# Reshaping a nanobody against an archaeal RNA-modifying enzyme

The target is an archaeal 16S rRNA aminocarboxypropyltransferase, possibly just one domain of it: MRLKERALPFLVAANPVNFGKPFKLSTVEAFAAALVILRERDLAEGILAKFSWGHVFLELNREPLEEYAAAKDSTEVVAIQAEYLR

The starting binder is this nanobody: QVQLVESGGGLVQAGGSLRLSCAASGFTVSDYVMNWFRRAPGKEREFVAAISWGGDSTFYTDSVQGRFTISRDHAKNTVSLQMNSLRPEDTAVYYCAAIRVGPREPSDYWGQGTRVTVSA

A model of the two together, with the target as the first chain:
């Protein structure tokens, strides 16, 4: 699975600059989200651990990240994110 | 119906302290990431502090680290911001917000704000 070729779906930033804003993820949040979706949660937690807000990113996005990680393919991810965009 | 109501704002001299409170109704504060934002005159709203819904993680913008403390009281369903060593640059309207990403629901709720003025 090639991480670089996937656009990230709807997620909300927890970094202090963009806290609460959809799609305004910092670089580390974007990497962590991709890792969670690829079922590498331990690695995602590791890179977020350097930041006091890192845990909150996973808390804030728990439901969508769990659903995206369980998706079969990118088509299903697009369908899942539609529930959050409304 | 969801509401957030801030209180505790006012005029305080530099070096002083103030405690803001945010009363939540229509939801339980421990089900959301609770936080404070502020907007200074002529500036954009900026993040101040957040507390995880588990309550064991807090974080702050750099300019308030060590001076401000976010906390919550589950029994009163409130979130508070203790502001110590206040400076004129802390002058702003302070907003309480509740954020949780969920399907088919608003991802955030906001209060109307409470004004804090710090005089030199």

The site combines loops with helices. The target's loop residue F19 sits among binder side chains including F37, F47 and I99. The binder's CDR2 loop meets a helical stretch around target V56 and E59, while CDR3 reaches hydrophobic V12, L60 and Y84 and acidic E63 and E83.

Numbering runs sequentially along each chain, without an antibody scheme. All complexes here are models, and the binding outcomes are predictions drawn from them rather than measurements.

## CDR2 and the target helix

What does S57→R do in CDR2? Predicted affinity decreases, so serine stays. It only grazes target H55, and the arginine candidate cannot be placed reliably, which leaves the cause unclear.

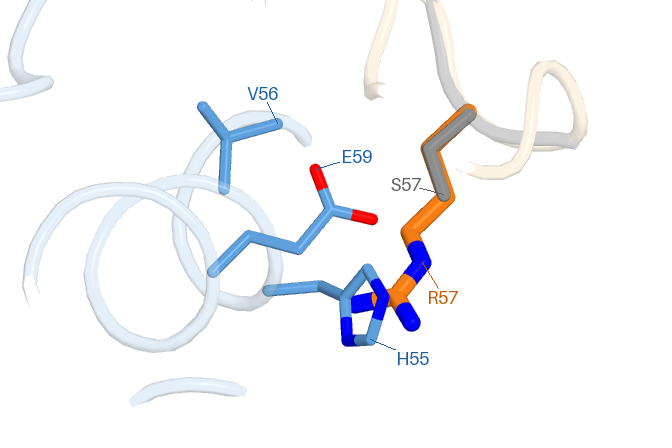
S57→R overlaid on the earlier pose near target H55, V56 and E59, with the old side chain gray, the new one orange and target residues blue. Each close-up shows one of several predicted models, with close polar atoms joined by dashes; the discussion ignores those that don't recur across predictions.

## CDR3 and the loops around target F19

How does P106→Y fare in CDR3? It is predicted to be helpful and enters the working design. Proline has no lasting contact, whereas tyrosine lies against target F10, V12 and P22 and hydrogen-bonds to the backbone of G20. Covering this hydrophobic patch with a ring probably helps, although other contacts shift too: binder R104, for example, gains a salt bridge to target E67.

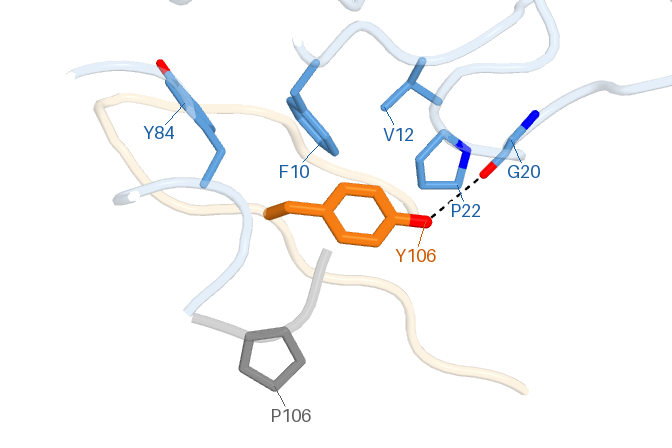
P106→Y near target F10, V12, G20 and P22, with the old binder overlaid on the new pose.

Does the small trim I99→V matter? Predicted affinity holds steady, and the working design keeps isoleucine. Both side chains touch target F19, and valine also meets G20 and L60. Contacts elsewhere are both gained and lost, with no apparent net benefit.

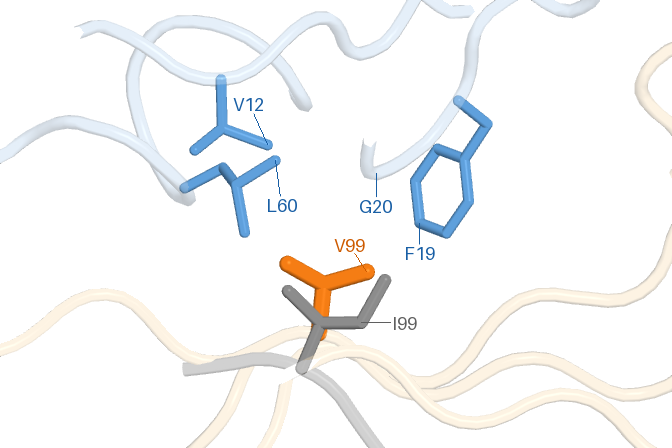
I99→V beside target V12, F19, G20 and L60.

What about D108→L, near the end of CDR3? Predicted affinity increases, and leucine is carried forward. Aspartate has no consistent partner, but leucine settles against target F19 and G20, where a nonpolar side chain plausibly fits better than a charge. The binder's framework also adjusts, with R45 now hydrogen-bonding to the backbone of target P16.

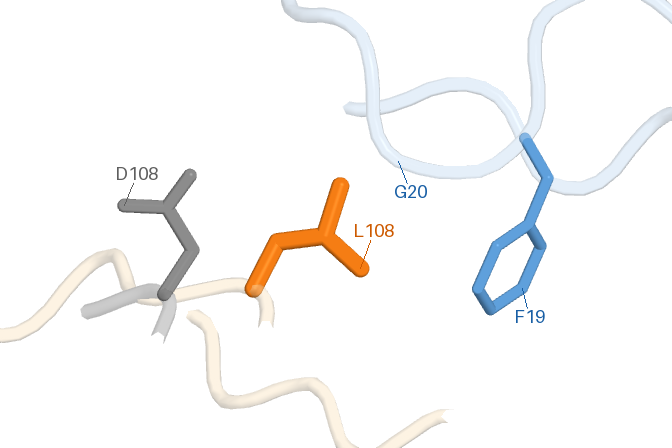
D108→L next to target F19 and G20.

## The middle of CDR3

What happens with R104→N? The replacement is predicted to be harmful and is dropped. Asparagine preserves the backbone hydrogen bond with target E83 but gives up arginine's salt bridge to that residue and its contact with target R86. Length, positive charge or both seem to count here.

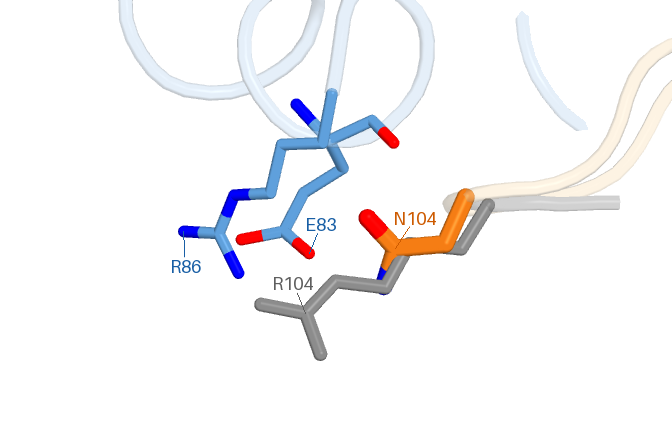
R104→N alongside target E83 and R86.

How does the working design respond to the reversal Y106→P? Predicted affinity decreases sharply, so tyrosine remains. The proline candidate has no dependable bound arrangement, consistent with the ring's hold on target F10, V12 and P22 serving as an anchor.

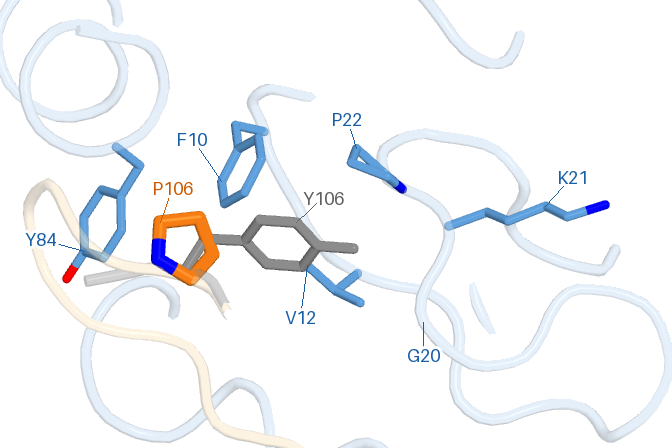
Y106→P amid target F10, V12, G20 and P22.

Does R104→K change anything? It is predicted to be harmless, but brings no gain and is not adopted. Lysine rests against target E83 without arginine's salt bridge or backbone hydrogen bond. Taken with the asparagine result, this suggests that a long, positive side chain matters more than any particular bond.

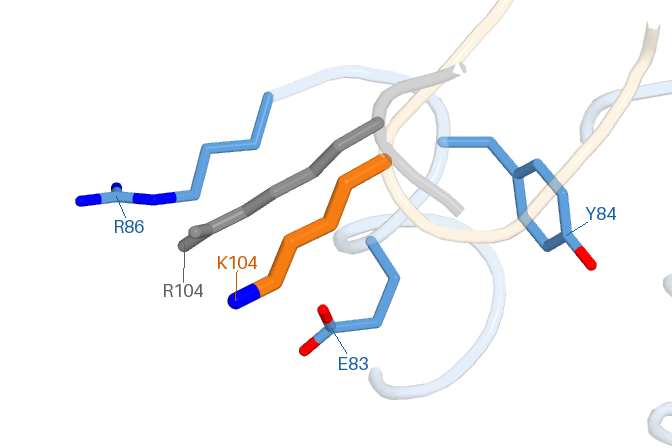
R104→K with target E83, Y84 and R86.

## CDR2 and CDR3 across the site

What comes of pairing W53→S/Y106→F? Predicted affinity is about the same, and the working design stands. In CDR2, serine loses tryptophan's hydrogen bond to target E59 and merely brushes R62. Phenylalanine still covers target V12 and P22, though the F10 contact and the bond to G20 disappear. Neither the tryptophan nor the tyrosine's hydroxyl appears essential.

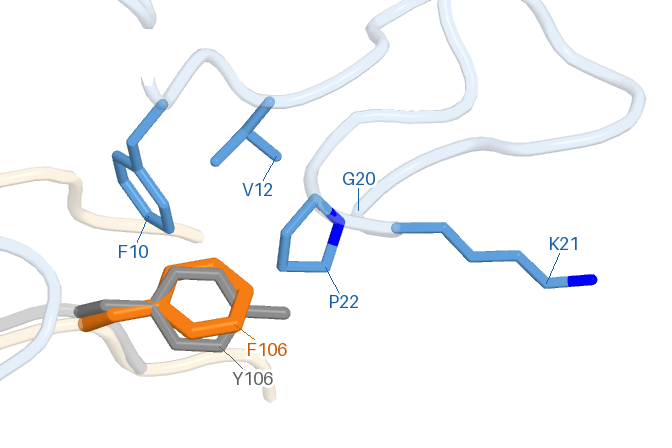
Y106→F against target F10, V12, G20 and P22.

And I99→V/V101→F, both in CDR3? This candidate is predicted to be very harmful and is set aside. Beforehand, binder I99 touches target F19, G20 and L60, and binder V101 touches V12 and Y84; afterward, the binder has no trustworthy placement. Crowding by phenylalanine is a reasonable guess, given the earlier neutral result for I99→V, but V101→F is never tested alone.

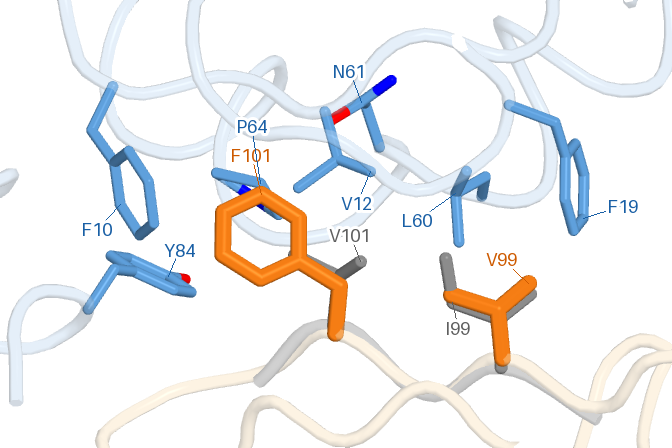
I99→V/V101→F among target V12, F19, L60, P64 and Y84.

Where does S57→R/G102→S lead? Predicted affinity increases, and both replacements join the working design. Position 57, previously unengaged, now forms a salt bridge with target E59, despite the positive R62 nearby. Serine 102, like the glycine before it, only skims target E63 and Y84. S57→R alone is predicted to be harmful in the starting design, so context seems to matter, and neither replacement can take sole credit.

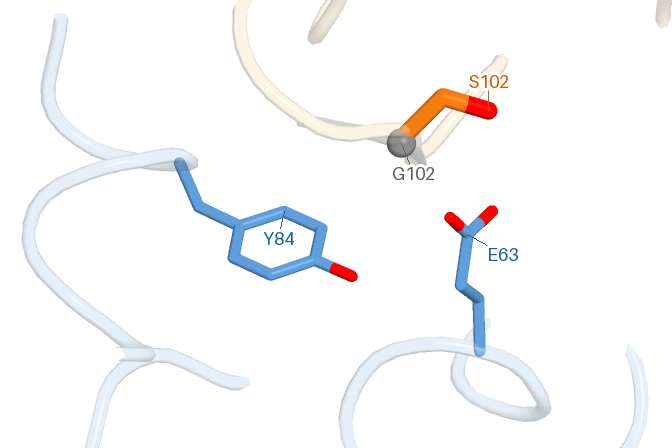
G102→S near target E63 and Y84.

What is the effect of G55→D/I99→V? The pair is predicted to be helpful and is retained. Where glycine has no steady partner, aspartate makes a salt bridge with target R62, although it also approaches the negative E59. Valine keeps target F19 and L60 but loses G20, and binder S52 gains hydrogen bonds to target E59 and R62. This polar network could explain the gain, though the two replacements are not separated in this background.

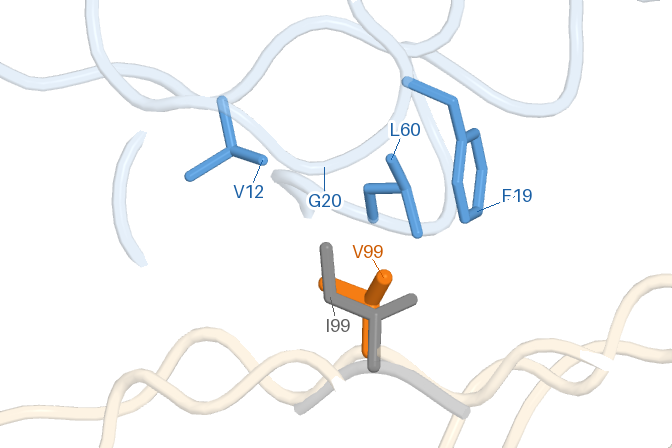
I99→V surrounded by target V12, F19, G20 and L60.

## CDR3 beside target E63

Does P103→K shift the balance? Predicted affinity is essentially unchanged, so proline stays. Its contact with target Y84 gives way to a hydrogen bond from the lysine's backbone to target E63. Binder R104 gains a salt bridge to target E67 while binder D55 loses its bridge to R62, so the changes may cancel.

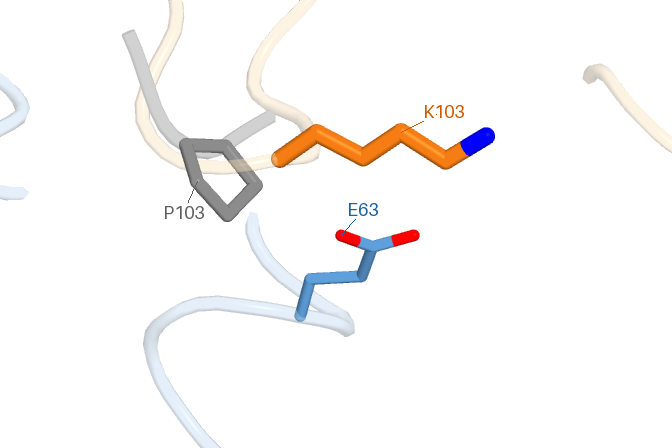
P103→K by target E63, with the old binder overlaid on the new pose.

One position earlier, what does S102→D do? It is predicted to be strongly harmful and is discarded. In the working design, serine now hydrogen-bonds to target E63. Aspartate loses that bond and puts a negative charge beside the glutamate, making repulsion the likely cause.

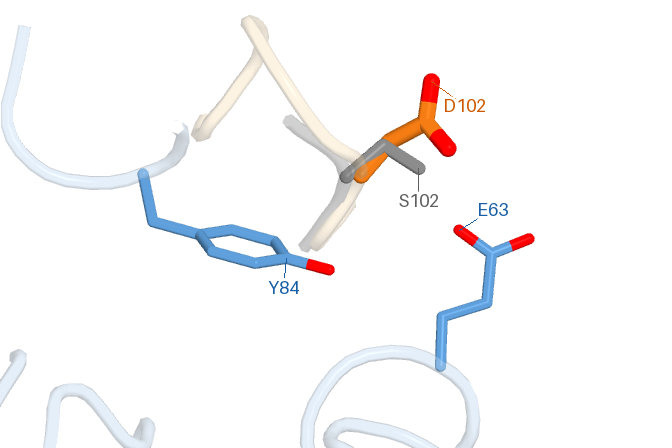
S102→D facing target E63 and Y84.

## Around target E59 and the loop patches

How does the aromatic pair F59→Y/A97→F perform? Predicted affinity decreases steeply, and neither is kept. Tyrosine maintains the contacts with target H55, V56 and E59 and adds a hydrogen bond to E59. Phenylalanine 97 touches target F19 as alanine does, but binder W110 loses hold of F19 and binder R104 of target R86. The larger residue at 97 may displace its neighbors, though either replacement could be responsible.

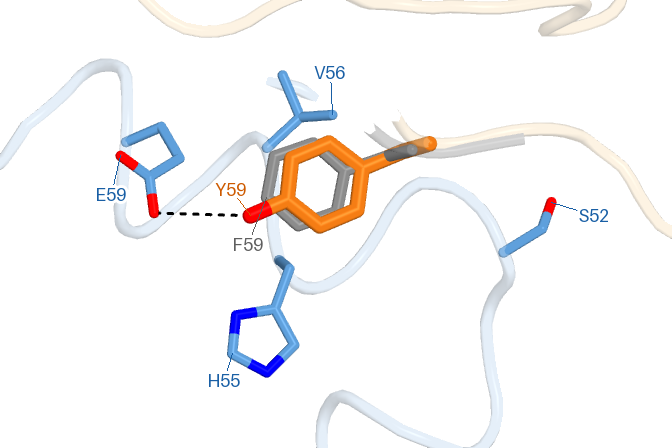
F59→Y beside target S52, H55, V56 and E59.

What follows from N35→I/R57→L, in CDR1 and CDR2? The combination is predicted to be highly harmful, leaving the working design as it is. Isoleucine meets target F19 just as asparagine does, but binder A97 loses its contact there. Leucine hardly reaches target E59 and cannot form arginine's salt bridge. Either loss, or both, may contribute.

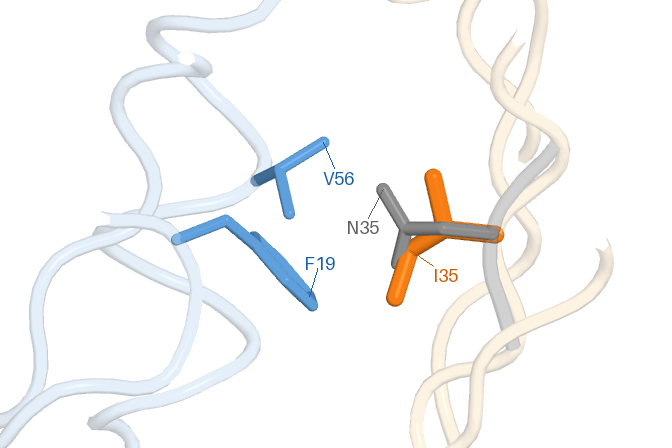
N35→I near target F19 and V56.

What does S52→D/Y106→H bring? Predicted affinity decreases greatly, and the candidate is rejected. Aspartate trades serine's hydrogen bonds with target E59 and R62 for a negative charge against E59. Histidine retains tyrosine's contacts, including the bond to target G20. That points toward repulsion at binder position 52, although the more polar ring at 106 may also carry a cost.

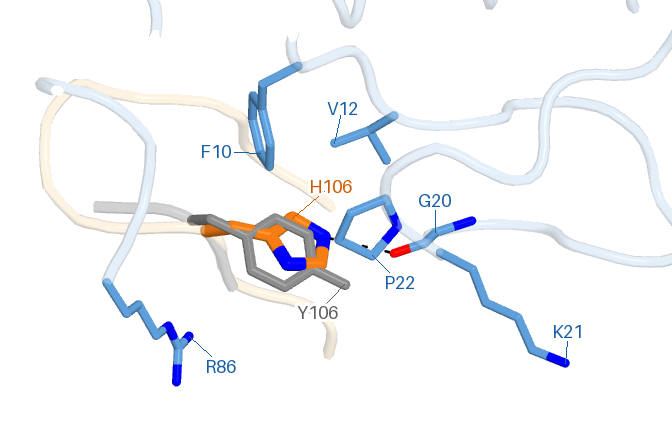
Y106→H among target F10, V12, G20 and P22.

## The interface as a whole

The best design carries G55→D/S57→R/I99→V/G102→S/P106→Y/D108→L. Its predicted affinity is far higher than the starting nanobody's, and its interface is modeled with confidence.

Its sequence is: QVQLVESGGGLVQAGGSLRLSCAASGFTVSDYVMNWFRRAPGKEREFVAAISWGDDRTFYTDSVQGRFTISRDHAKNTVSLQMNSLRPEDTAVYYCAAVRVSPREYSLYWGQGTRVTVSA

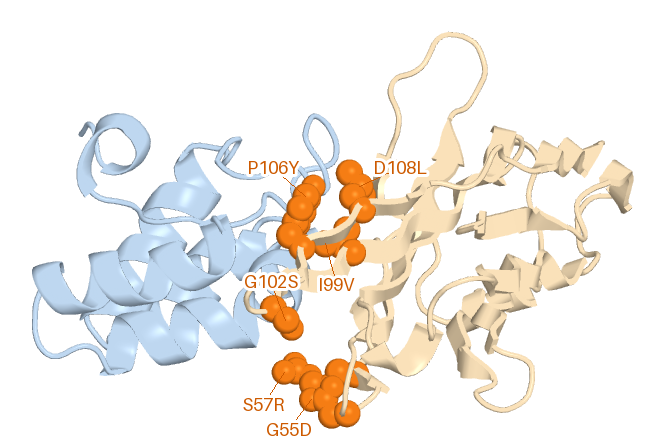
The final complex, with the target pale blue, the binder pale orange and side chains that differ from the start shown as orange spheres.

The predictions favor hydrophobic cover for the target's loops. The clearest gains come from an aromatic ring at binder position 106, over target V12 and P22, and leucine at 108, against F19 and G20. Nearby, they favor keeping compact nonpolar residues on the binder: alanine at 97, valine or isoleucine at 99, and valine at 101.

Along the helices, the predictions favor matched polar partners. Binder S52, D55 and R57 together engage target E59 and R62, binder S102 bonds to target E63, and arginine or lysine at 104 faces target E83.

The same predictions argue against proline at 106, a short neutral residue at 104, and aspartate at 102 or, less certainly, at 52. Extra bulk at 97 or 101 and the nonpolar pair N35→I/R57→L also look risky, though that evidence comes only from combined replacements.